Nanobody design against a Campylobacterales cytochrome c domain protein

The target is a cytochrome c domain-containing protein from Campylobacterales, and the sequence used may be just one domain of it. The site is a mostly helical surface where exposed leucine, tryptophan and proline side chains lie among polar and charged ones.

Target sequence: MRTFYATVALTLLTASSMLNAATYKGQKIYIETCKECHGGGQALAASKKQRIWAKMMDNQGEKLAQIHLNSKKADASWPYFNSKTYTKNAKHLEDFLVEYAADSGNVPACN

Starting nanobody: EVQLVESGGGVVQPGGSLRLSCVASRIISSINPMAWYRQTPGNQRDWLATINGEGDTAYADSVKGRFTVSRDNAKNTVYLQMNSLRPEDTALYYCRDFLHGYWGQGTLVTVSS

The predicted pose of the binder on its target:
Amino acid sequence: MRTFYATVALTLLTASSMLNAATYKGQKIYIETCKECHGGGQALAASKKQRIWAKMMDNQGEKLAQIHLNSKKADASWPYFNSKTYTKNAKHLEDFLVEYAADSGNVPACN
Amino acid sequence: EVQLVESGGGVVQPGGSLRLSCVASRIISSINPMAWYRQTPGNQRDWLATINGEGDTAYADSVKGRFTVSRDNAKNTVYLQMNSLRPEDTALYYCRDFLHGYWGQGTLVTVSS
Repeated sequence: MRTFYATVALTLLTASSMLNAATYKGQKIYIETCKECHGGGQALAASKKQRIWAKMMDNQGEKLAQIHLNSKKADASWPYFNSKTYTKNAKHLEDFLVEYAADSGNVPACN
Repeated sequence: EVQLVESGGGVVQPGGSLRLSCVASRIISSINPMAWYRQTPGNQRDWLATINGEGDTAYADSVKGRFTVSRDNAKNTVYLQMNSLRPEDTALYYCRDFLHGYWGQGTLVTVSS
């Protein structure tokens, strides 16, 4: 019994630490640049599967940028999607979206 | 294979005008967003203007009102009309295709008295 508790506790601690570290930078980027229009990032990430997010974010996020740049409704976002800030951070944003994707096994938290 | 070729750069006096062209190969879809950037030595590329396949545009504040982006989809060409040029507009000017992430080789604009 004590061995099972120790194993479960260690597993939970390591999984929680890895998830928080993996999502920290991408989630911060999402909050700063996307949340105003899209709301909670973990819930948005859960709307698509990991493969779909990875495809959308390929080549420094160019498909996500194309989607926004082809939408007049999203014209307030155009300076961001044309910026080096976006292309530099696209991989971090991808890591966050994939981590909380529909098929990731993670449950969306408060965000 | 996609190629973007910028042209129309040159030397012009302050207050002058230039029109840049960017010709894309036949394999670039004319519905893709296209943009203009510029780069000065020692600095990163700065965004100037974007035009999408529907013809909607947006501009950086530094060029708004002076620069106009347009496209001719039949010719796979994007233009940048630059008016009221200033010495700080001196740079290497690039076009960009967002579907494939391609860049042209650039065309040099020099604004000097």

Residues are numbered sequentially along each chain, not by an antibody scheme. All structures and all gains or losses in binding are computed, and none has been checked by experiment.

In the starting model, binder Pro33 in CDR1 rests against target Gln66, Leu69 and Asn70. CDR2 covers target Trp78 and reaches Leu69 and Lys72, while CDR3 meets target Glu62 and Leu69. Binder Tyr37, Trp47, Thr50 and Phe98 gather around target Asn82. Each step edits the incumbent, the best design so far, and edits carry forward only when the variant replaces it.

1. Ile31→Val + Pro33→Leu: predicted affinity falls. In the starting CDR1, Ile31 only grazes target Asn70, whereas Pro33 sits against Gln66, Leu69 and Asn70. The variant cannot be placed reliably, so its contacts are unknown. Swapping a compact, rigid ring for leucine may disturb that fit, though the edits are not separated.

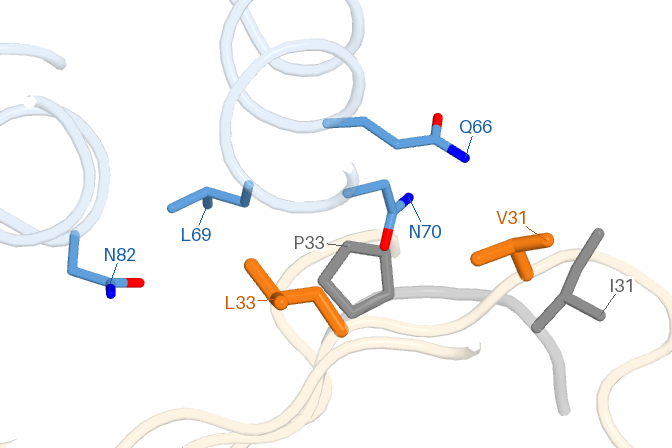
Pro33→Leu and Ile31→Val near target Gln66, Leu69 and Asn70, with old side chains gray, new ones orange and target residues blue. Here and below, any dashes link polar atoms that lie close in one sampled model; a bond that most other predictions lack is treated as absent in the text.

2. Glu54→Lys + Leu99→Ser: computed binding goes up, and the variant becomes the incumbent. In CDR2, Glu54 has no consistent partner, while Lys54 brushes target Asn70. In CDR3, serine skims target Glu62 and Gln66 just as leucine does. Binder Asn52 gains packing against target Asn70, and framework Gln44 loses its packing against target Lys84. A small polar residue may suit the polar surroundings of position 99, but either edit could be responsible.

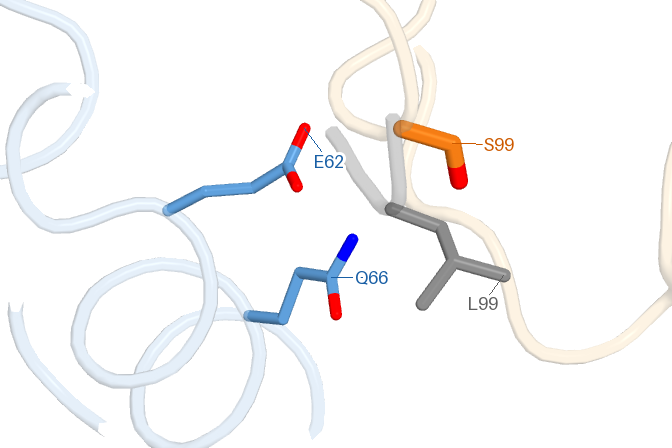
Leu99→Ser beside target Glu62 and Gln66.

3. Thr50→Asp + Asn52→Arg + Arg96→Lys: predicted affinity is far lower. In the incumbent's CDR2, Thr50 hydrogen-bonds to target Asn82, Asn52 bonds to the backbone of target Leu69, and both lie against target Trp78. Arg96 in CDR3 is peripheral. No dependable model of the new complex emerges, but charges beside the tryptophan could be costly to bury.

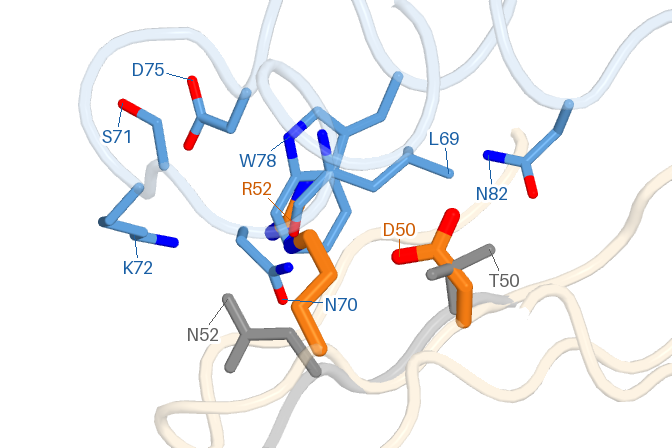
Asn52→Arg and Thr50→Asp, overlaid on the earlier pose, with target Leu69, Trp78 and Asn82.

4. Pro33→Ala + Ser99→Leu is expected to give a much weaker binder. Pro33 lies against target Leu69 and Asn70, Ser99 lightly touches target Glu62 and Gln66, and the variant's placement is uncertain. Since the starting design docks with Leu99, losing the proline is the likelier cause.

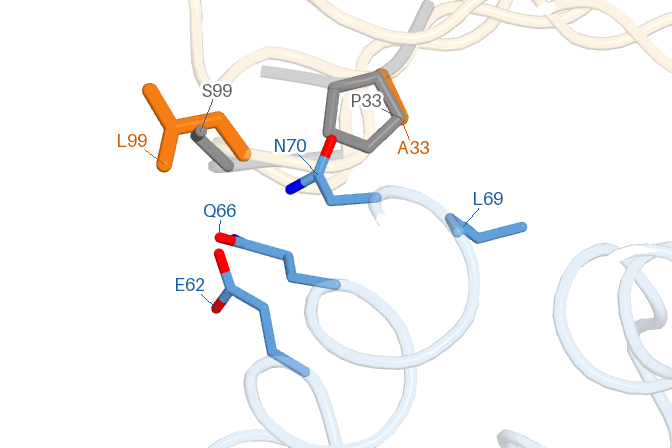
Pro33→Ala and Ser99→Leu with target Glu62, Gln66, Leu69 and Asn70.

5. With Gly53→Thr + Ser99→Arg, computed binding goes down sharply. Gly53 in CDR2 just reaches target Asn70, and Ser99 is similarly marginal. Arginine might seem a natural partner for target Glu62, but the variant has no trustworthy geometry to show such a pairing. The faint original contacts do not explain the loss.

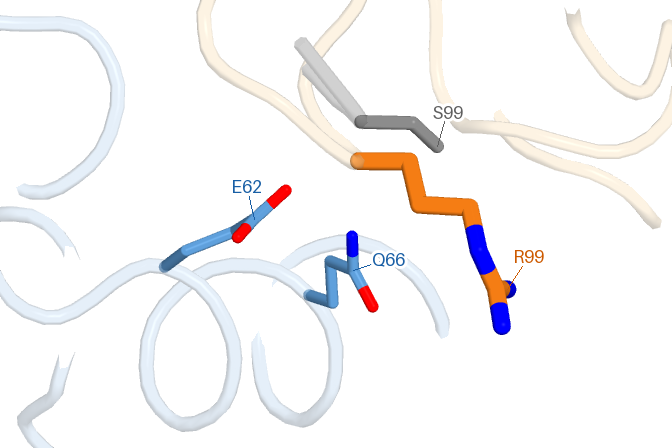
Ser99→Arg next to target Glu62 and Gln66.

6. Phe98→Val + Ser99→Ala scores far below the incumbent in predicted binding. The CDR3 ring of Phe98 spans target Leu69 and Asn82, while Ser99 contributes little contact. The new interface is unresolved. Valine is plausibly too short to fill the ring's place, although the alanine may also matter.

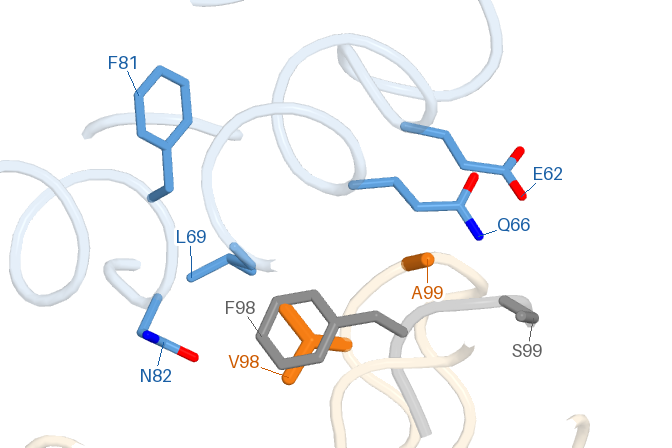
Phe98→Val and Ser99→Ala among target Gln66, Leu69, Phe81 and Asn82.

7. Pro33→Gln + Ser99→Lys: predicted affinity falls steeply. Long, flexible side chains replace the proline on target Leu69 and Asn70 and the serine near target Glu62, and no clear binding mode results. As with arginine, a positive charge at position 99 brings no evident rescue, though its own effect is not isolated.

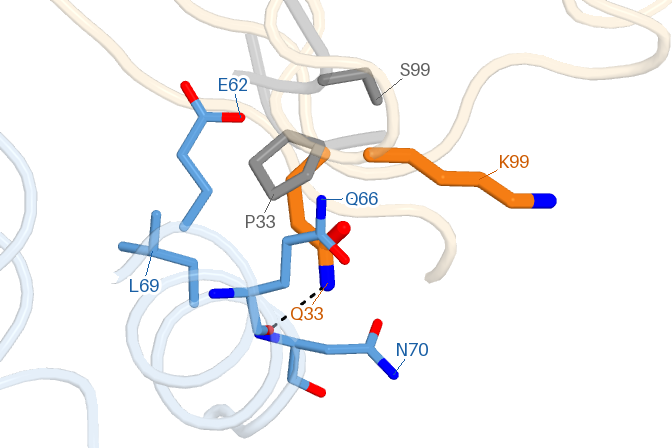
Pro33→Gln and Ser99→Lys facing target Glu62, Gln66, Leu69 and Asn70.

8. After Pro33→Asp + Lys54→Leu + Thr57→Ala, predicted affinity is much lower. In the incumbent's CDR2, Lys54 grazes target Asn70 and the Thr57 backbone hydrogen-bonds to target Lys72, a bond alanine could in principle keep. The variant's contacts cannot be read. One likely liability is trading the proline ring for a carboxylate beside hydrophobic target Leu69.

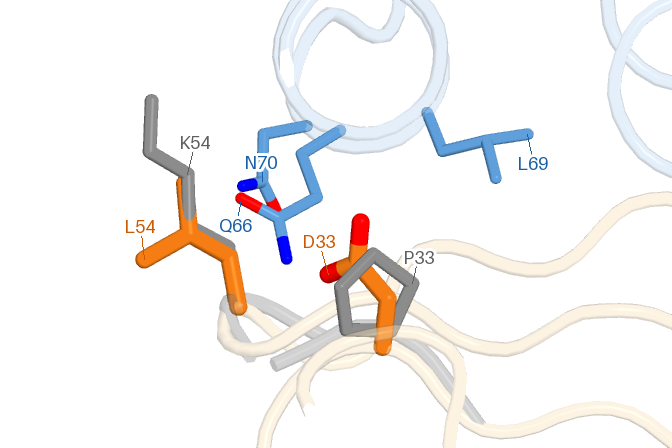
Pro33→Asp and Lys54→Leu, superimposed on the earlier pose, near target Gln66, Leu69 and Asn70.

9. Thr50→Asn + Asp56→Asn: computed binding goes down a long way. Thr50 links target Trp78 and Asn82, and Asp56, also in CDR2, leans on target Lys72. Both edits look mild, yet the variant finds no convincing position. Asparagine lacks threonine's methyl group and aspartate's charge, so packing on the tryptophan or attraction to the lysine may suffer.

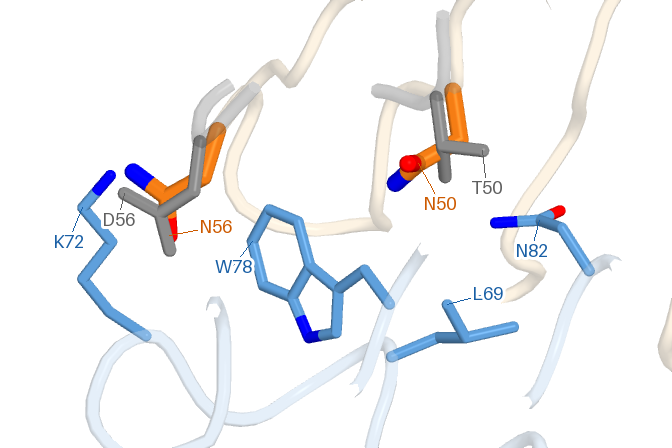
Thr50→Asn and Asp56→Asn with target Lys72, Trp78 and Asn82.

10. Asn52→Leu + Asp56→Lys is expected to make a far weaker binder. Leucine's side chain cannot reproduce the hydrogen bond from Asn52 to the backbone of target Leu69, and Lys56 would bring a like charge toward target Lys72. Both explanations are inferred from the incumbent, because the variant does not dock reliably.

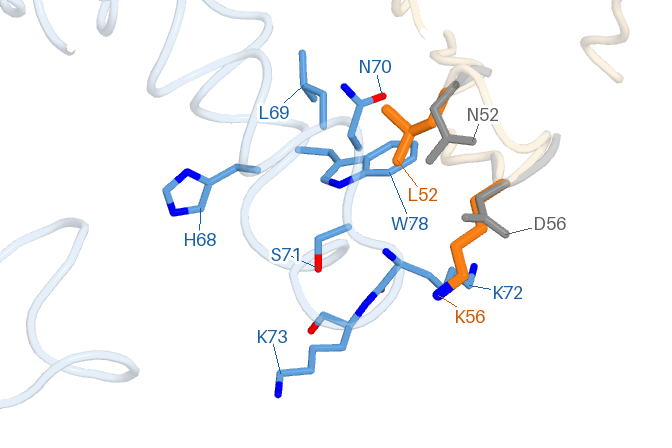
Asn52→Leu and Asp56→Lys, laid onto the earlier pose, beside target Leu69, Asn70, Lys72 and Trp78.

11. Asn52→Ile + Ser99→Leu: predicted affinity falls heavily. Asn52 fits between target Asn70 and Trp78 while bonding to the Leu69 backbone, and where isoleucine would sit is unclear. This second hydrophobic replacement suggests that the position needs a polar group, though the return of Leu99 may add to the loss.

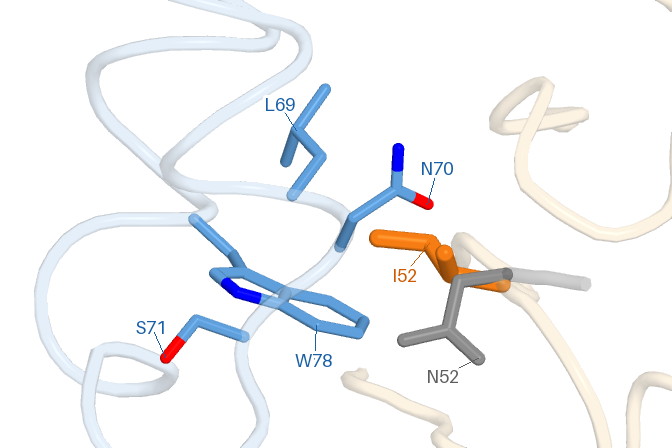
Asn52→Ile, overlaid on the earlier pose, with target Leu69, Asn70, Ser71 and Trp78.

12. Ala58→Lys + His100→Tyr: predicted affinity rises, and both edits carry forward. Ala58 in CDR2 meets only target Trp78, whereas Lys58 extends along Asp75, Trp78 and Pro79. Its hydrocarbon stem probably suits the rings, and its charge the aspartate. In CDR3, a glancing contact between His100 and target Glu62 becomes a hydrogen bond from the Tyr100 backbone. The gain cannot be assigned to either edit alone.

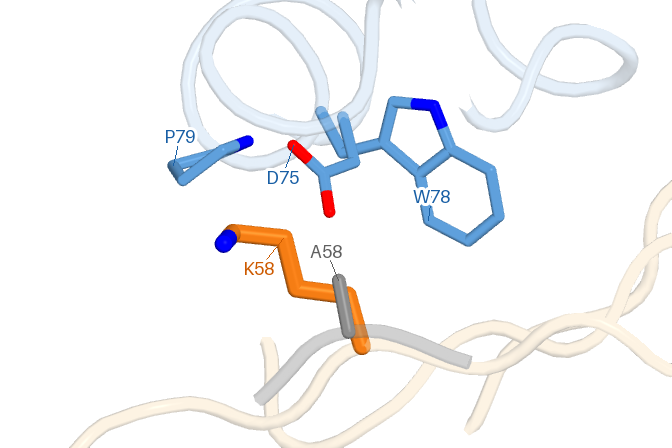
Ala58→Lys alongside target Asp75, Trp78 and Pro79.

13. Lys58→Ala + Phe98→Tyr + Ser99→Arg scores far below the incumbent in computed binding. Alanine gives up the lysine's reach to target Asp75 and Pro79, tyrosine adds a hydroxyl to the ring lying on target Leu69 and Asn82, and arginine adds bulk near target Glu62. With no credible model of the complex, the causes cannot be disentangled.

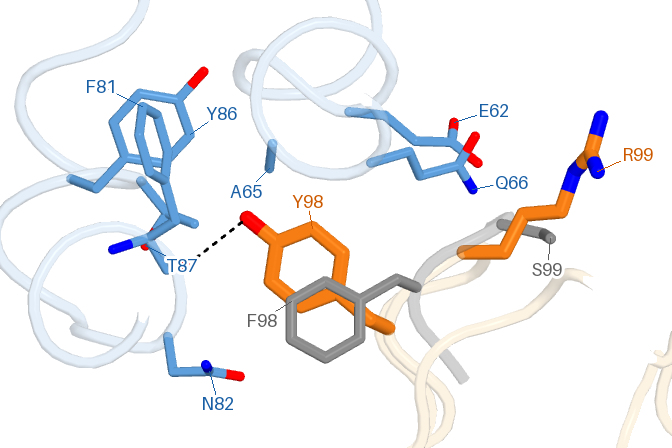
Phe98→Tyr and Ser99→Arg near target Glu62, Ala65, Gln66, Phe81 and Asn82.

14. With Thr57→Val + Phe98→Trp, predicted affinity is essentially unchanged, and the incumbent stays. Either residue at 57 only skims target Lys72 and Trp78. Trp98 keeps the packing on target Leu69 and Asn82 and adds Ala65, but lacks the bond from the Phe98 backbone to target Gln66. Framework Tyr37 also loses its packing on target Asn82. The larger ring appears to fit, with gains and losses perhaps cancelling.

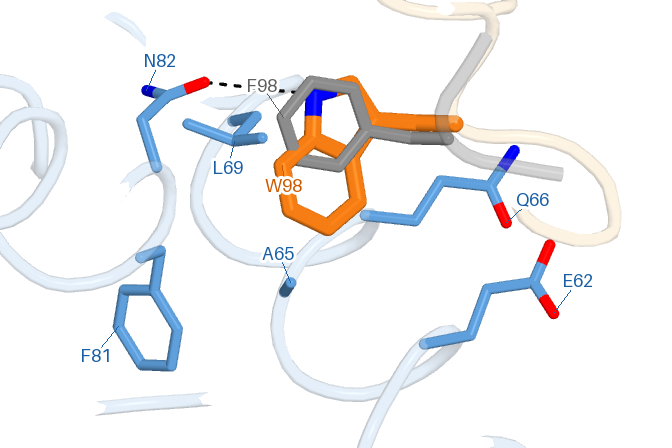
Phe98→Trp among target Ala65, Gln66, Leu69 and Asn82.

15. Thr50→Tyr + Tyr100→His: computed binding goes down greatly. Thr50 sits against target Trp78 and bonds to Asn82, while Tyr100 bonds to target Glu62 through its backbone. The variant's arrangement is uncertain. His100 makes that same bond in the starting design, so crowding by the large ring at 50 is the more plausible cause.

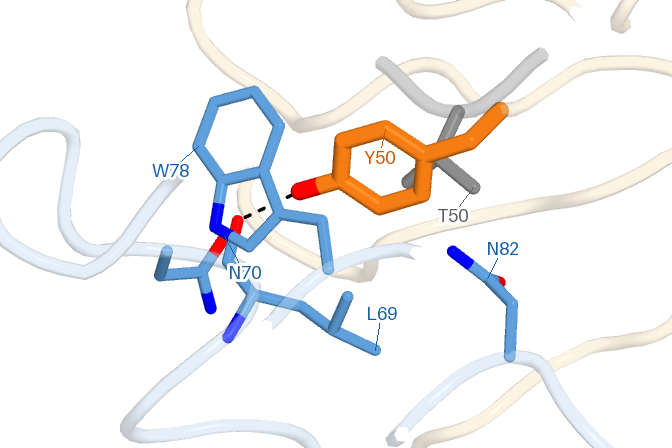
Thr50→Tyr with target Leu69, Asn70, Trp78 and Asn82.

16. Gly53→Arg + Asp97→Ser + Tyr100→His: predicted affinity is higher, making this the incumbent. Where Gly53 only brushes target Asn70, Arg53 hydrogen-bonds to it through its own backbone, so the effect may involve loop shape. Position 97 in CDR3 has no lasting target contact before or after, and His100 retains the backbone bond to target Glu62. The new bond could explain the gain, but no variant isolates it.

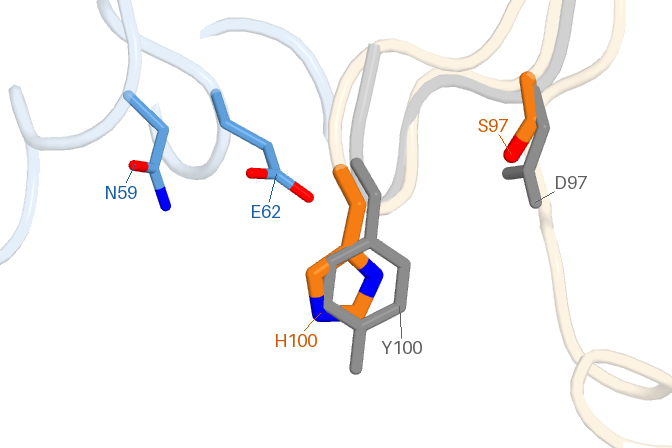
Tyr100→His and Asp97→Ser with target Asn59 and Glu62.

17. Asp56→Glu + Lys58→Phe is expected to yield a much weaker binder. Glutamate preserves the charge next to target Lys72 but lengthens the side chain. Phenylalanine replaces the flexible, positive residue along target Asp75, Trp78 and Pro79 with a rigid, neutral one. Either could spoil the fit, and the variant is too poorly placed to tell which.

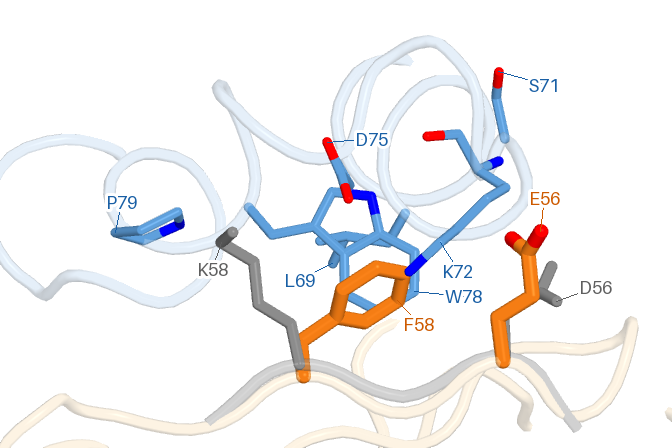
Lys58→Phe and Asp56→Glu, superimposed on the earlier pose, near target Lys72, Asp75, Trp78 and Pro79.

18. Asn32→Thr + Pro33→Ile + Asn52→Lys: predicted affinity falls by a wide margin. Asn32 in CDR1 has only slight contact with target Gln66 and Asn70, whereas Pro33 and Asn52 both engage target Leu69 and Asn70. No reliable new contacts are available, but replacing that pair probably undoes the fit there.

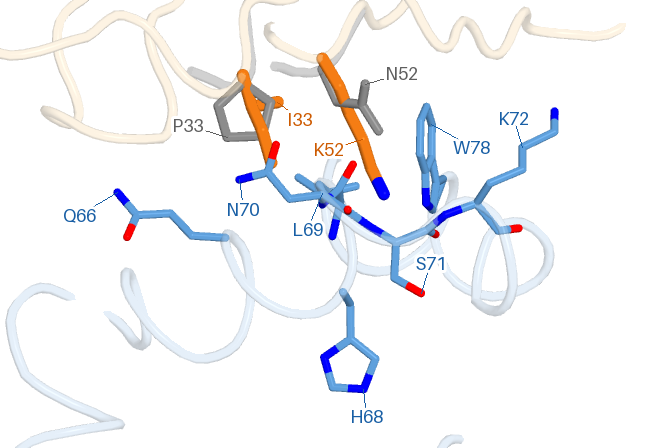
Asn52→Lys and Pro33→Ile, laid onto the earlier pose, with target Gln66, Leu69, Asn70 and Trp78.

The best design overall comes from step 16 and differs from the start by Gly53→Arg + Glu54→Lys + Ala58→Lys + Asp97→Ser + Leu99→Ser. Its predicted affinity is far higher than the starting design's, and its modelled interface is moderately confident.

Final nanobody: EVQLVESGGGVVQPGGSLRLSCVASRIISSINPMAWYRQTPGNQRDWLATINRKGDTKYADSVKGRFTVSRDNAKNTVYLQMNSLRPEDTALYYCRSFSHGYWGQGTLVTVSS

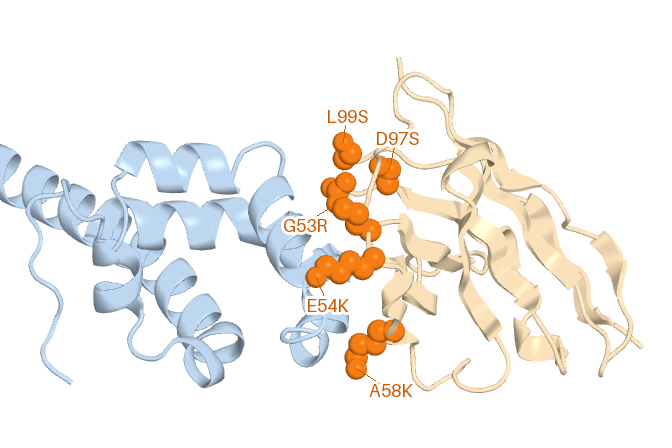
The whole final complex, with the target pale blue, the binder pale orange and side chains that differ from the start as orange spheres.

The predictions favor a binder that preserves a close fit around target Leu69, Asn70, Trp78 and Asn82. On the binder, that means a compact proline at 33, a small hydrogen-bonding threonine at 50, an asparagine at 52 to bond with the target backbone, and phenylalanine at 98, where tryptophan also appears tolerated. Framework Tyr37 and Trp47, never edited, supply aromatic packing and hydrogen bonds at target Asn82.

Around this core, the predictions favor binder Asp56 beside target Lys72 and a long, positive Lys58 along target Asp75, Trp78 and Pro79. Binder Arg53 and either histidine or tyrosine at 100 bond through their backbones to target Asn70 and Glu62, respectively. Binder Lys54, Ser97 and Ser99 accompany gains while making little or no contact.

The changes to avoid in the binder, by these predictions, are replacing Pro33, Thr50 or Asn52, shrinking Phe98, altering Asp56, and putting phenylalanine at 58 or a long side chain at 99. Every step combines edits, so these preferences are inferences, firmest where several different replacements point the same way.